Varying a minibinder against a DUF1876 protein

Our target was a DUF1876 domain-containing protein from Burkholderiales: MATAAEKELWMNLQEREVGDFRIYAGALDAARGGYTAAVEVHRVRGADQPPEVVFSSDRVSGGHRFEAPAAALRHALDIGHQAIRLREAVAS

We started from this minibinder of 85 residues: MKRVKVRVFKDPKGDTYFIIAKYRDENGKIRIKTILITKNGVYVEDAKSKEDALKRMKEVDPEFREADEELALEFVKKVYEALKQ

The predicted pose of the binder on its target:
């Protein structure tokens, strides 16, 4: 019998606000097993400026596969914080 | 941390995506949302069940098929924002 296989994927999601920024972190099911990390950082405040994407990557740590979603999320958040620190250093 | 189970469908041209997302809300209740991603916008609706969501998908485009793509950051953002609605 040829039936379409149900393909359900897990996404583990977290957001964190840091000053004027918001970090969106994801741990995504990988095709070969494990989880990959993804992160995007938005500047969400700044009264006179529109929102902007400050940093974006869906291949955190070169696409490293994490065994647990918490580990992937932790790394994504760490990269997000690093991006914010870099952005603030350049702006000052 | 939110855990969301998704199924991703796309039309034959790959221009339109239909996502069925199942998750537990802040009250512990199971929710299902449909997320239609088109060139004209992103449309989010609640669904009563997975069967209802699949029926809605077929009403939009009977040619939708399950996507083979790995999840991308763009889908993560769209799903996350849809869960807030």
């Amino acid at each position: 019998m040829a039936t379409a296989a149900e393909k359900e994927l897990w996404m583990n999601l977290q957001e964190r606000e840091v000053g004027d920024f918001r970090i969106y972190a994801g741990a995504l099911d990988a095709a070969r097993g494990g989880y990959t990390a993804a992160v995007e950082v938005h500047r969400v405040r700044g009264a006179d400026q529109p929102p902007e994407v400050v940093f974006s990557s869906d291949r955190v740590s070169g696409g490293h596969r994490f065994e647990a979603p918490a580990a992937a999320l932790r790394h994504a958040l760490d990269i997000g914080h690093q991006a914010i620190r870099l952005r603030e250093a350049v702006a000052s | 941390m939110k855990r969301v189970k998704v199924r991703v469908f796309k039309d034959p041209k790959g221009d339109t995506y239909f996502i069925i997302a199942k998750y537990r809300d802040e009250n512990g209740k199971i929710r299902i949302k449909t997320i239609l991603i088109t060139k004209n916008g992103v449309y989010v609706e609640d669904a009563k069940s997975k069967e209802d969501a699949l029926k809605r998908m077929k009403e939009v485009d009977p040619e939708f098929r399950e996507a083979d793509e790995e999840l991308a950051l763009e889908f993560v953002k769209k799903v996350y924002e849809a869960l807030k609605q």

The site lay mostly on the target's strands. The binder's first strand ran alongside one of them, with K2, V4 and V6 making backbone hydrogen bonds to target L13, M11 and L9. Its second helix covered nonpolar target residues, including M11, L13, L28 and A38, and reached target E15, Y24 and E40.

Every structure and binding effect here is a model prediction, so experiments might tell a different story. Each design was built on the best one so far, the current lead, and compared with it.

The first design changed L to T at position 73 and Y to R at position 80, and it came out behind in the prediction. Binder L73 had rested against target A38, V39, E40 and S56, while binder Y80 had touched target L13 and Y24 and hydrogen-bonded to E15. The variant could not be placed reliably, and neither mutation could be blamed alone.

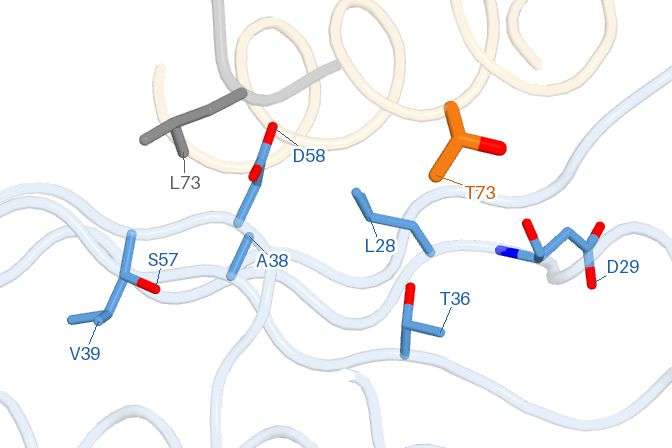
L to T at position 73, overlaid on the earlier pose, with the old side chain gray, the new one orange, and target residues including A38, S57 and D58 blue. Throughout, dashed lines are the polar contacts of just the one model drawn; the text follows the consensus of the predictions, so the two can differ.

Next came V to Y at position 6 with E to S at position 81. Predicted affinity fell. The valine had nestled against target L9 and M11, and the glutamate had hydrogen-bonded to target Y24. Crowding or a lost bond may have mattered, but there was no dependable complex to inspect.

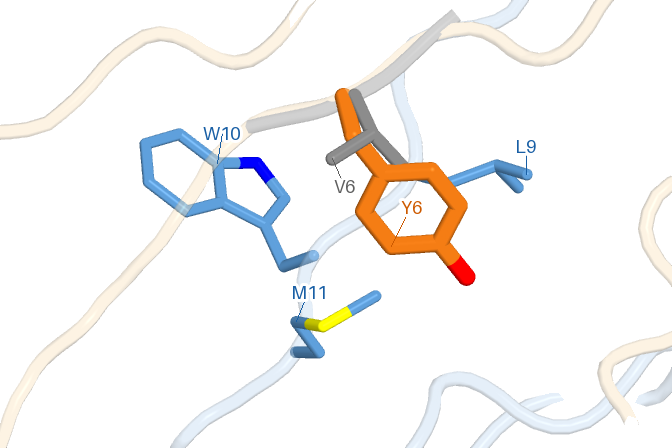
V to Y at position 6, beside target L9, W10 and M11.

Changing V to D at position 76 was expected to hurt. The valine had sat among target M11, L13 and L28. The new binding arrangement was uncertain, but burying a charge among such greasy side chains was probably costly.

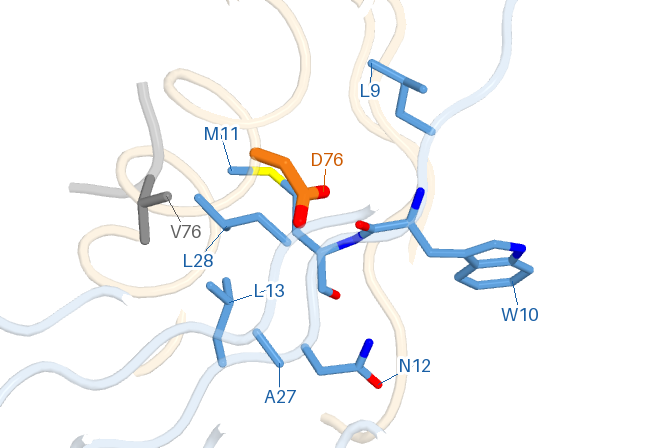
V to D at position 76, overlaid on the earlier pose near target M11, L13 and L28.

With R to M at position 3 and L to V at position 71, predicted affinity hardly moved. Residue 3 traded target W10 and N12 for the target's own L73, and residue 71 kept target M11 but left L9 and L28. The binder also slid, pairing its V4 and V6 with target L13 and M11.

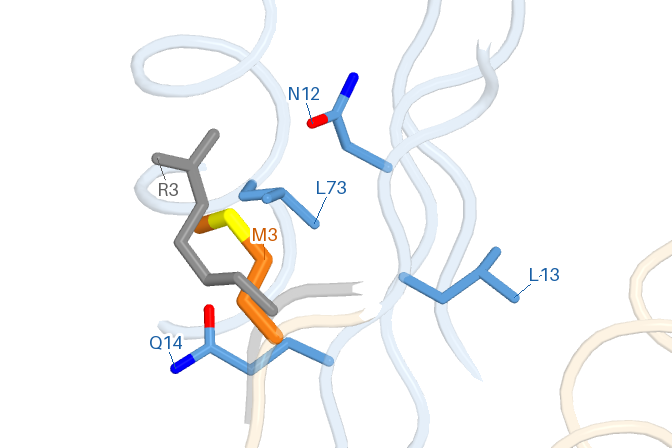
R to M at position 3 near target N12 and L73, with the old binder overlaid on the new pose.

K to E at position 5 scored about level with the current lead. The lysine's salt bridge to target E8 disappeared, while contact with target W10 remained. The strand slipped as before, suggesting that the calculation accepted either pairing.

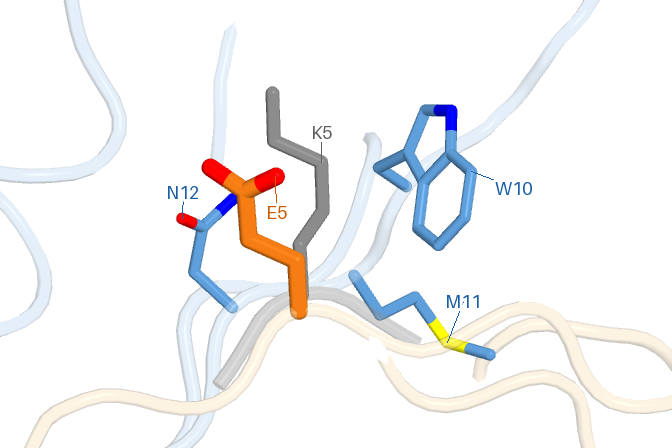
K to E at position 5 near target W10, with the old binder overlaid on the new pose.

L to F at position 83 was disfavored by the calculation. This helix residue had made no consistent contact with the target, and the variant had no trustworthy placement, so the contacts did not explain the result.

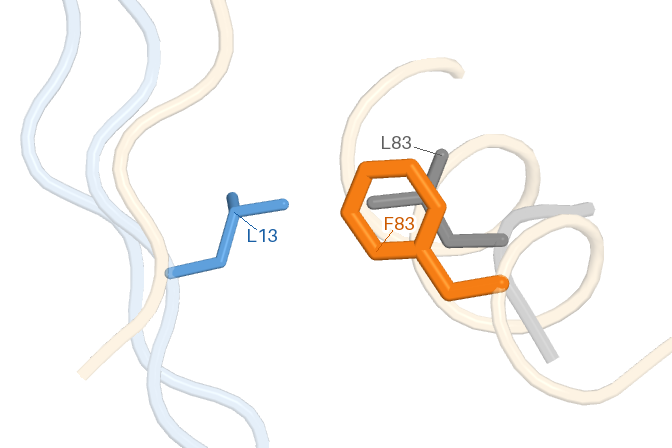
L to F at position 83, with target L13.

L to Y at position 73 made little difference to the prediction. Tyrosine left the leucine's partners, met target L28 and D58, and hydrogen-bonded to target T36. Binder V4 gained nonpolar contacts while binder L71 lost some, perhaps an even trade.

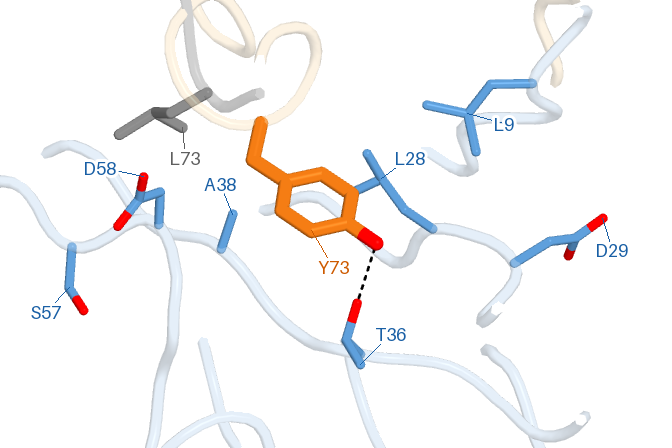
L to Y at position 73, among target L28, T36 and D58.

K to A at position 77 came out far ahead in the prediction and became the current lead. The lysine had formed a salt bridge with target E40, whereas alanine lay against both Y24 and E40. Binder V4 also gained contact with target M11 and L13. A small side chain that suits a helix may have let the surfaces fit better, outweighing the salt bridge.

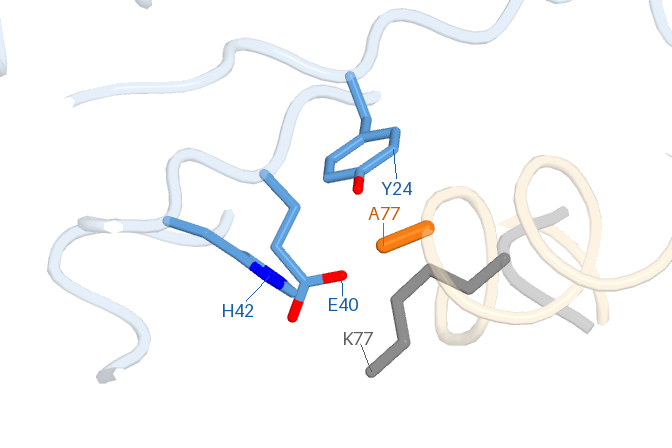
K to A at position 77, facing target Y24, E40 and H42.

When R to L at position 3 was paired with V to Y at position 79, predicted affinity fell sharply. The arginine had leaned on target W10 and hydrogen-bonded to N12, and the valine had only grazed target L13. No reliable complex emerged to show whether the lost bond or the added bulk mattered.

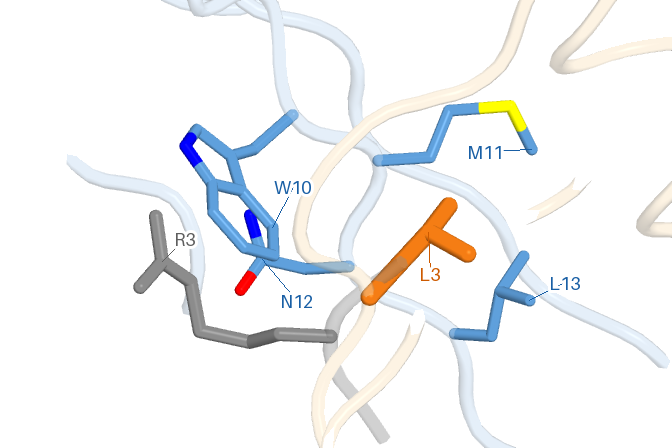
R to L at position 3, overlaid on the earlier pose near target W10 and N12.

E to F at position 69 with Y to Q at position 80 was predicted to be roughly neutral. In the binder's loop, phenylalanine kept target L9 and added L28 and D29. On the helix, glutamine kept target L13 and Y24 but lost Q14 and E15. The effects may have canceled, or both may have been small.

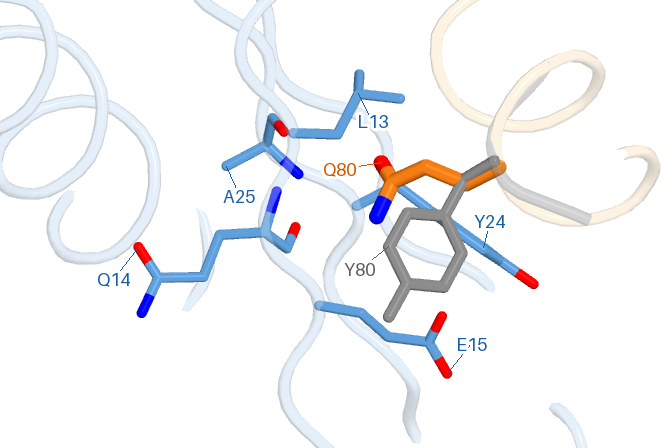
Y to Q at position 80, beside target L13, E15 and Y24.

The design with V to M at position 76 and A to H at position 77 scored far below the current lead. Methionine left target G26 and extended to A38, V39 and E40. Histidine reached target H42 and hydrogen-bonded to E40. Despite these new contacts, the larger pair may have kept the helix from seating comfortably.

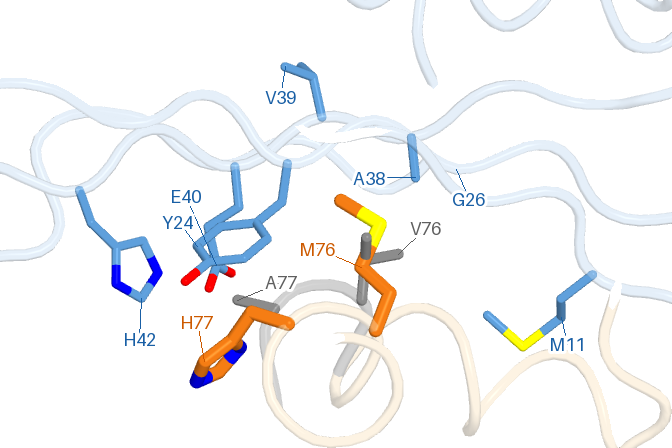
V to M at position 76 and A to H at position 77, with target Y24, A38, E40 and H42.

K to R at position 50 and E to W at position 69 left predicted affinity about where it was. Residue 50 merely brushed the target, at E6 before and E8 afterward. Tryptophan kept target L9 and added L28 and A30, so once again a design with an aromatic ring here gained contacts without a clear benefit.

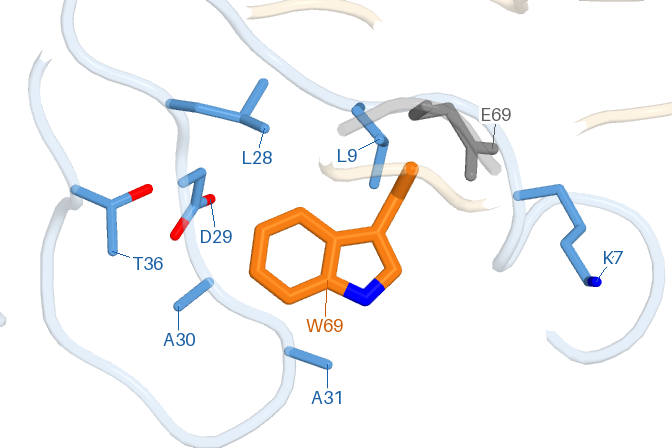
E to W at position 69, near target L9, L28 and A30.

Then came K to I at position 2 with L to T at position 73. Predicted affinity rose, and both mutations joined A77 in the current lead. Residue 2 kept its backbone bond to target L13. Threonine left target L28, stayed against A38 and hydrogen-bonded to the backbone of S57 and D58, which a leucine side chain cannot do. Those bonds plausibly helped, although the two mutations were not separated.

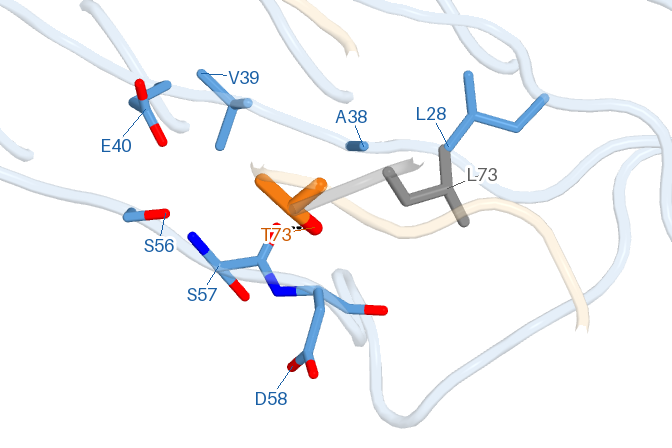
L to T at position 73, beside target A38, S57 and D58.

V to R at position 6 with D to N at position 68 came out behind in the prediction. Arginine preserved the valine's contacts and added a hydrogen bond to the backbone of target W10, but it brought charge beside the target's nonpolar L9 and M11. Asparagine touched target L9 and gave up the aspartate's salt bridge to target K7. Either change could have been costly.

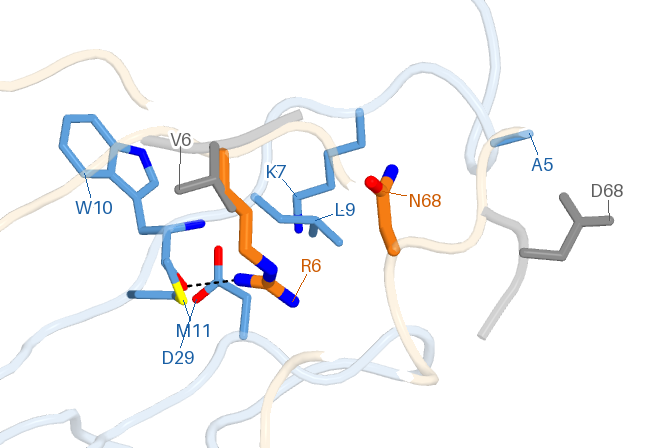
V to R at position 6 and D to N at position 68, with target K7, L9, W10 and M11.

I to S at position 2 with V to R at position 6 was strongly disfavored by the calculation. Serine retained the backbone bond to target L13, and arginine behaved as before, while binder E66 lost its hold on target K7. Two setbacks sharing this arginine cast suspicion on it, though losing the isoleucine may also have counted.

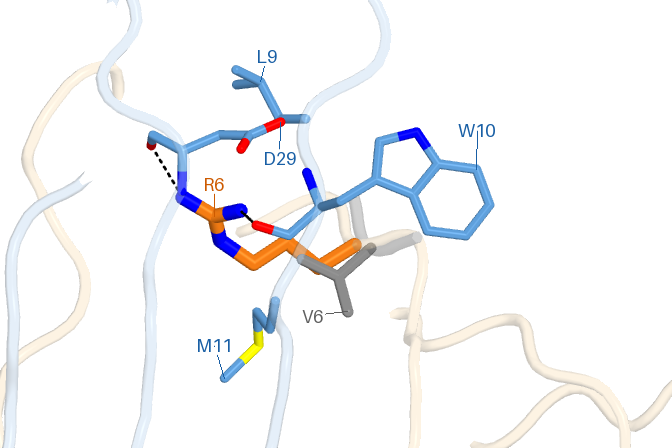
V to R at position 6, near target L9, W10, M11 and D29.

E to D at position 51 with Y to R at position 80 scored above the current lead and replaced it. Residue 51 had no lasting target contact in either form. Arginine kept the tyrosine's contacts with target L13 and Y24 and formed a salt bridge with E15, making it the likelier contributor. Notice that binder T73 and R80 together had been disfavored in the starting design. Their value apparently depended on the other mutations, perhaps the nearby A77.

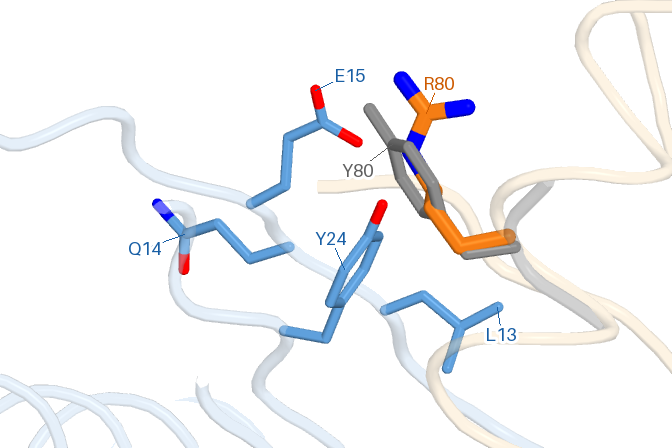
Y to R at position 80, with target L13, E15 and Y24.

V to Y at position 4 was expected to hurt considerably. The backbone bond to target M11 survived and the ring reached target L13, but binder D68 and E69 lost their backbone hydrogen bonds to target K7. Accommodating the ring may have pulled that loop out of place.

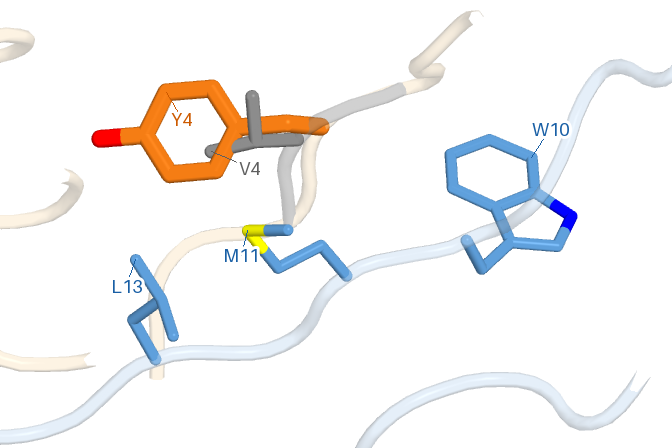
V to Y at position 4, beside target W10, M11 and L13.

With V to L at position 6 and T to F at position 73, predicted affinity fell steeply. Leucine kept the backbone bond to target L9 but no longer nestled against that residue. Phenylalanine still touched target A38 and D58, but the bonds to the S57 and D58 backbone were gone. Either loss may have contributed, as may the binder loop's lost bonds to target K7.

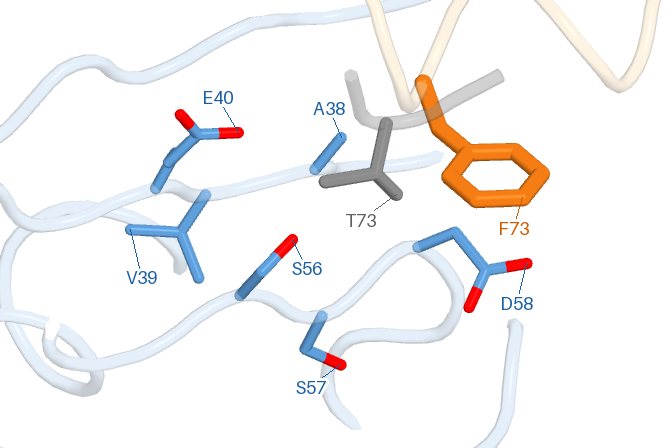
T to F at position 73, near target A38, S57 and D58.

The best design overall carried K to I at position 2, E to D at position 51, L to T at position 73, K to A at position 77 and Y to R at position 80. Its interface was modelled with confidence, and it came out far ahead of the start in the prediction.

This was its sequence: MIRVKVRVFKDPKGDTYFIIAKYRDENGKIRIKTILITKNGVYVEDAKSKDDALKRMKEVDPEFREADEELATEFVAKVREALKQ

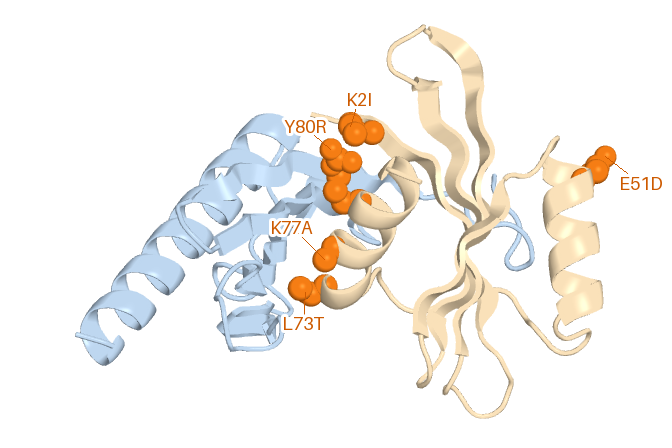
The whole final complex, with the target pale blue, the binder pale orange and the side chains that differ from the start as orange spheres.

So what did this target want? The predictions favored a binder strand paired through positions 2, 4 and 6 with target L13, M11 and L9, with compact valines at 4 and 6. They also favored designs whose loop held target K7 through positions 66, 68 and 69.

Along the binder's helix, the preferred combination was threonine at 73 to bond with the backbone of target S57 and D58, a small nonpolar valine at 76, alanine at 77 against target Y24, and arginine at 80 to pair with target E15. Among the mutations carried forward, only the alanine's predicted benefit was shown on its own.

The calculations argued against tyrosine at binder position 4, aspartate at 76 and phenylalanine at 83. Paired mutations also suggested avoiding larger or charged residues at 6, and extra bulk at 76 and 77 together. Bigger side chains often reached more of this target without improving predicted affinity, so the predictions favored a compact interface with a few well-placed polar groups.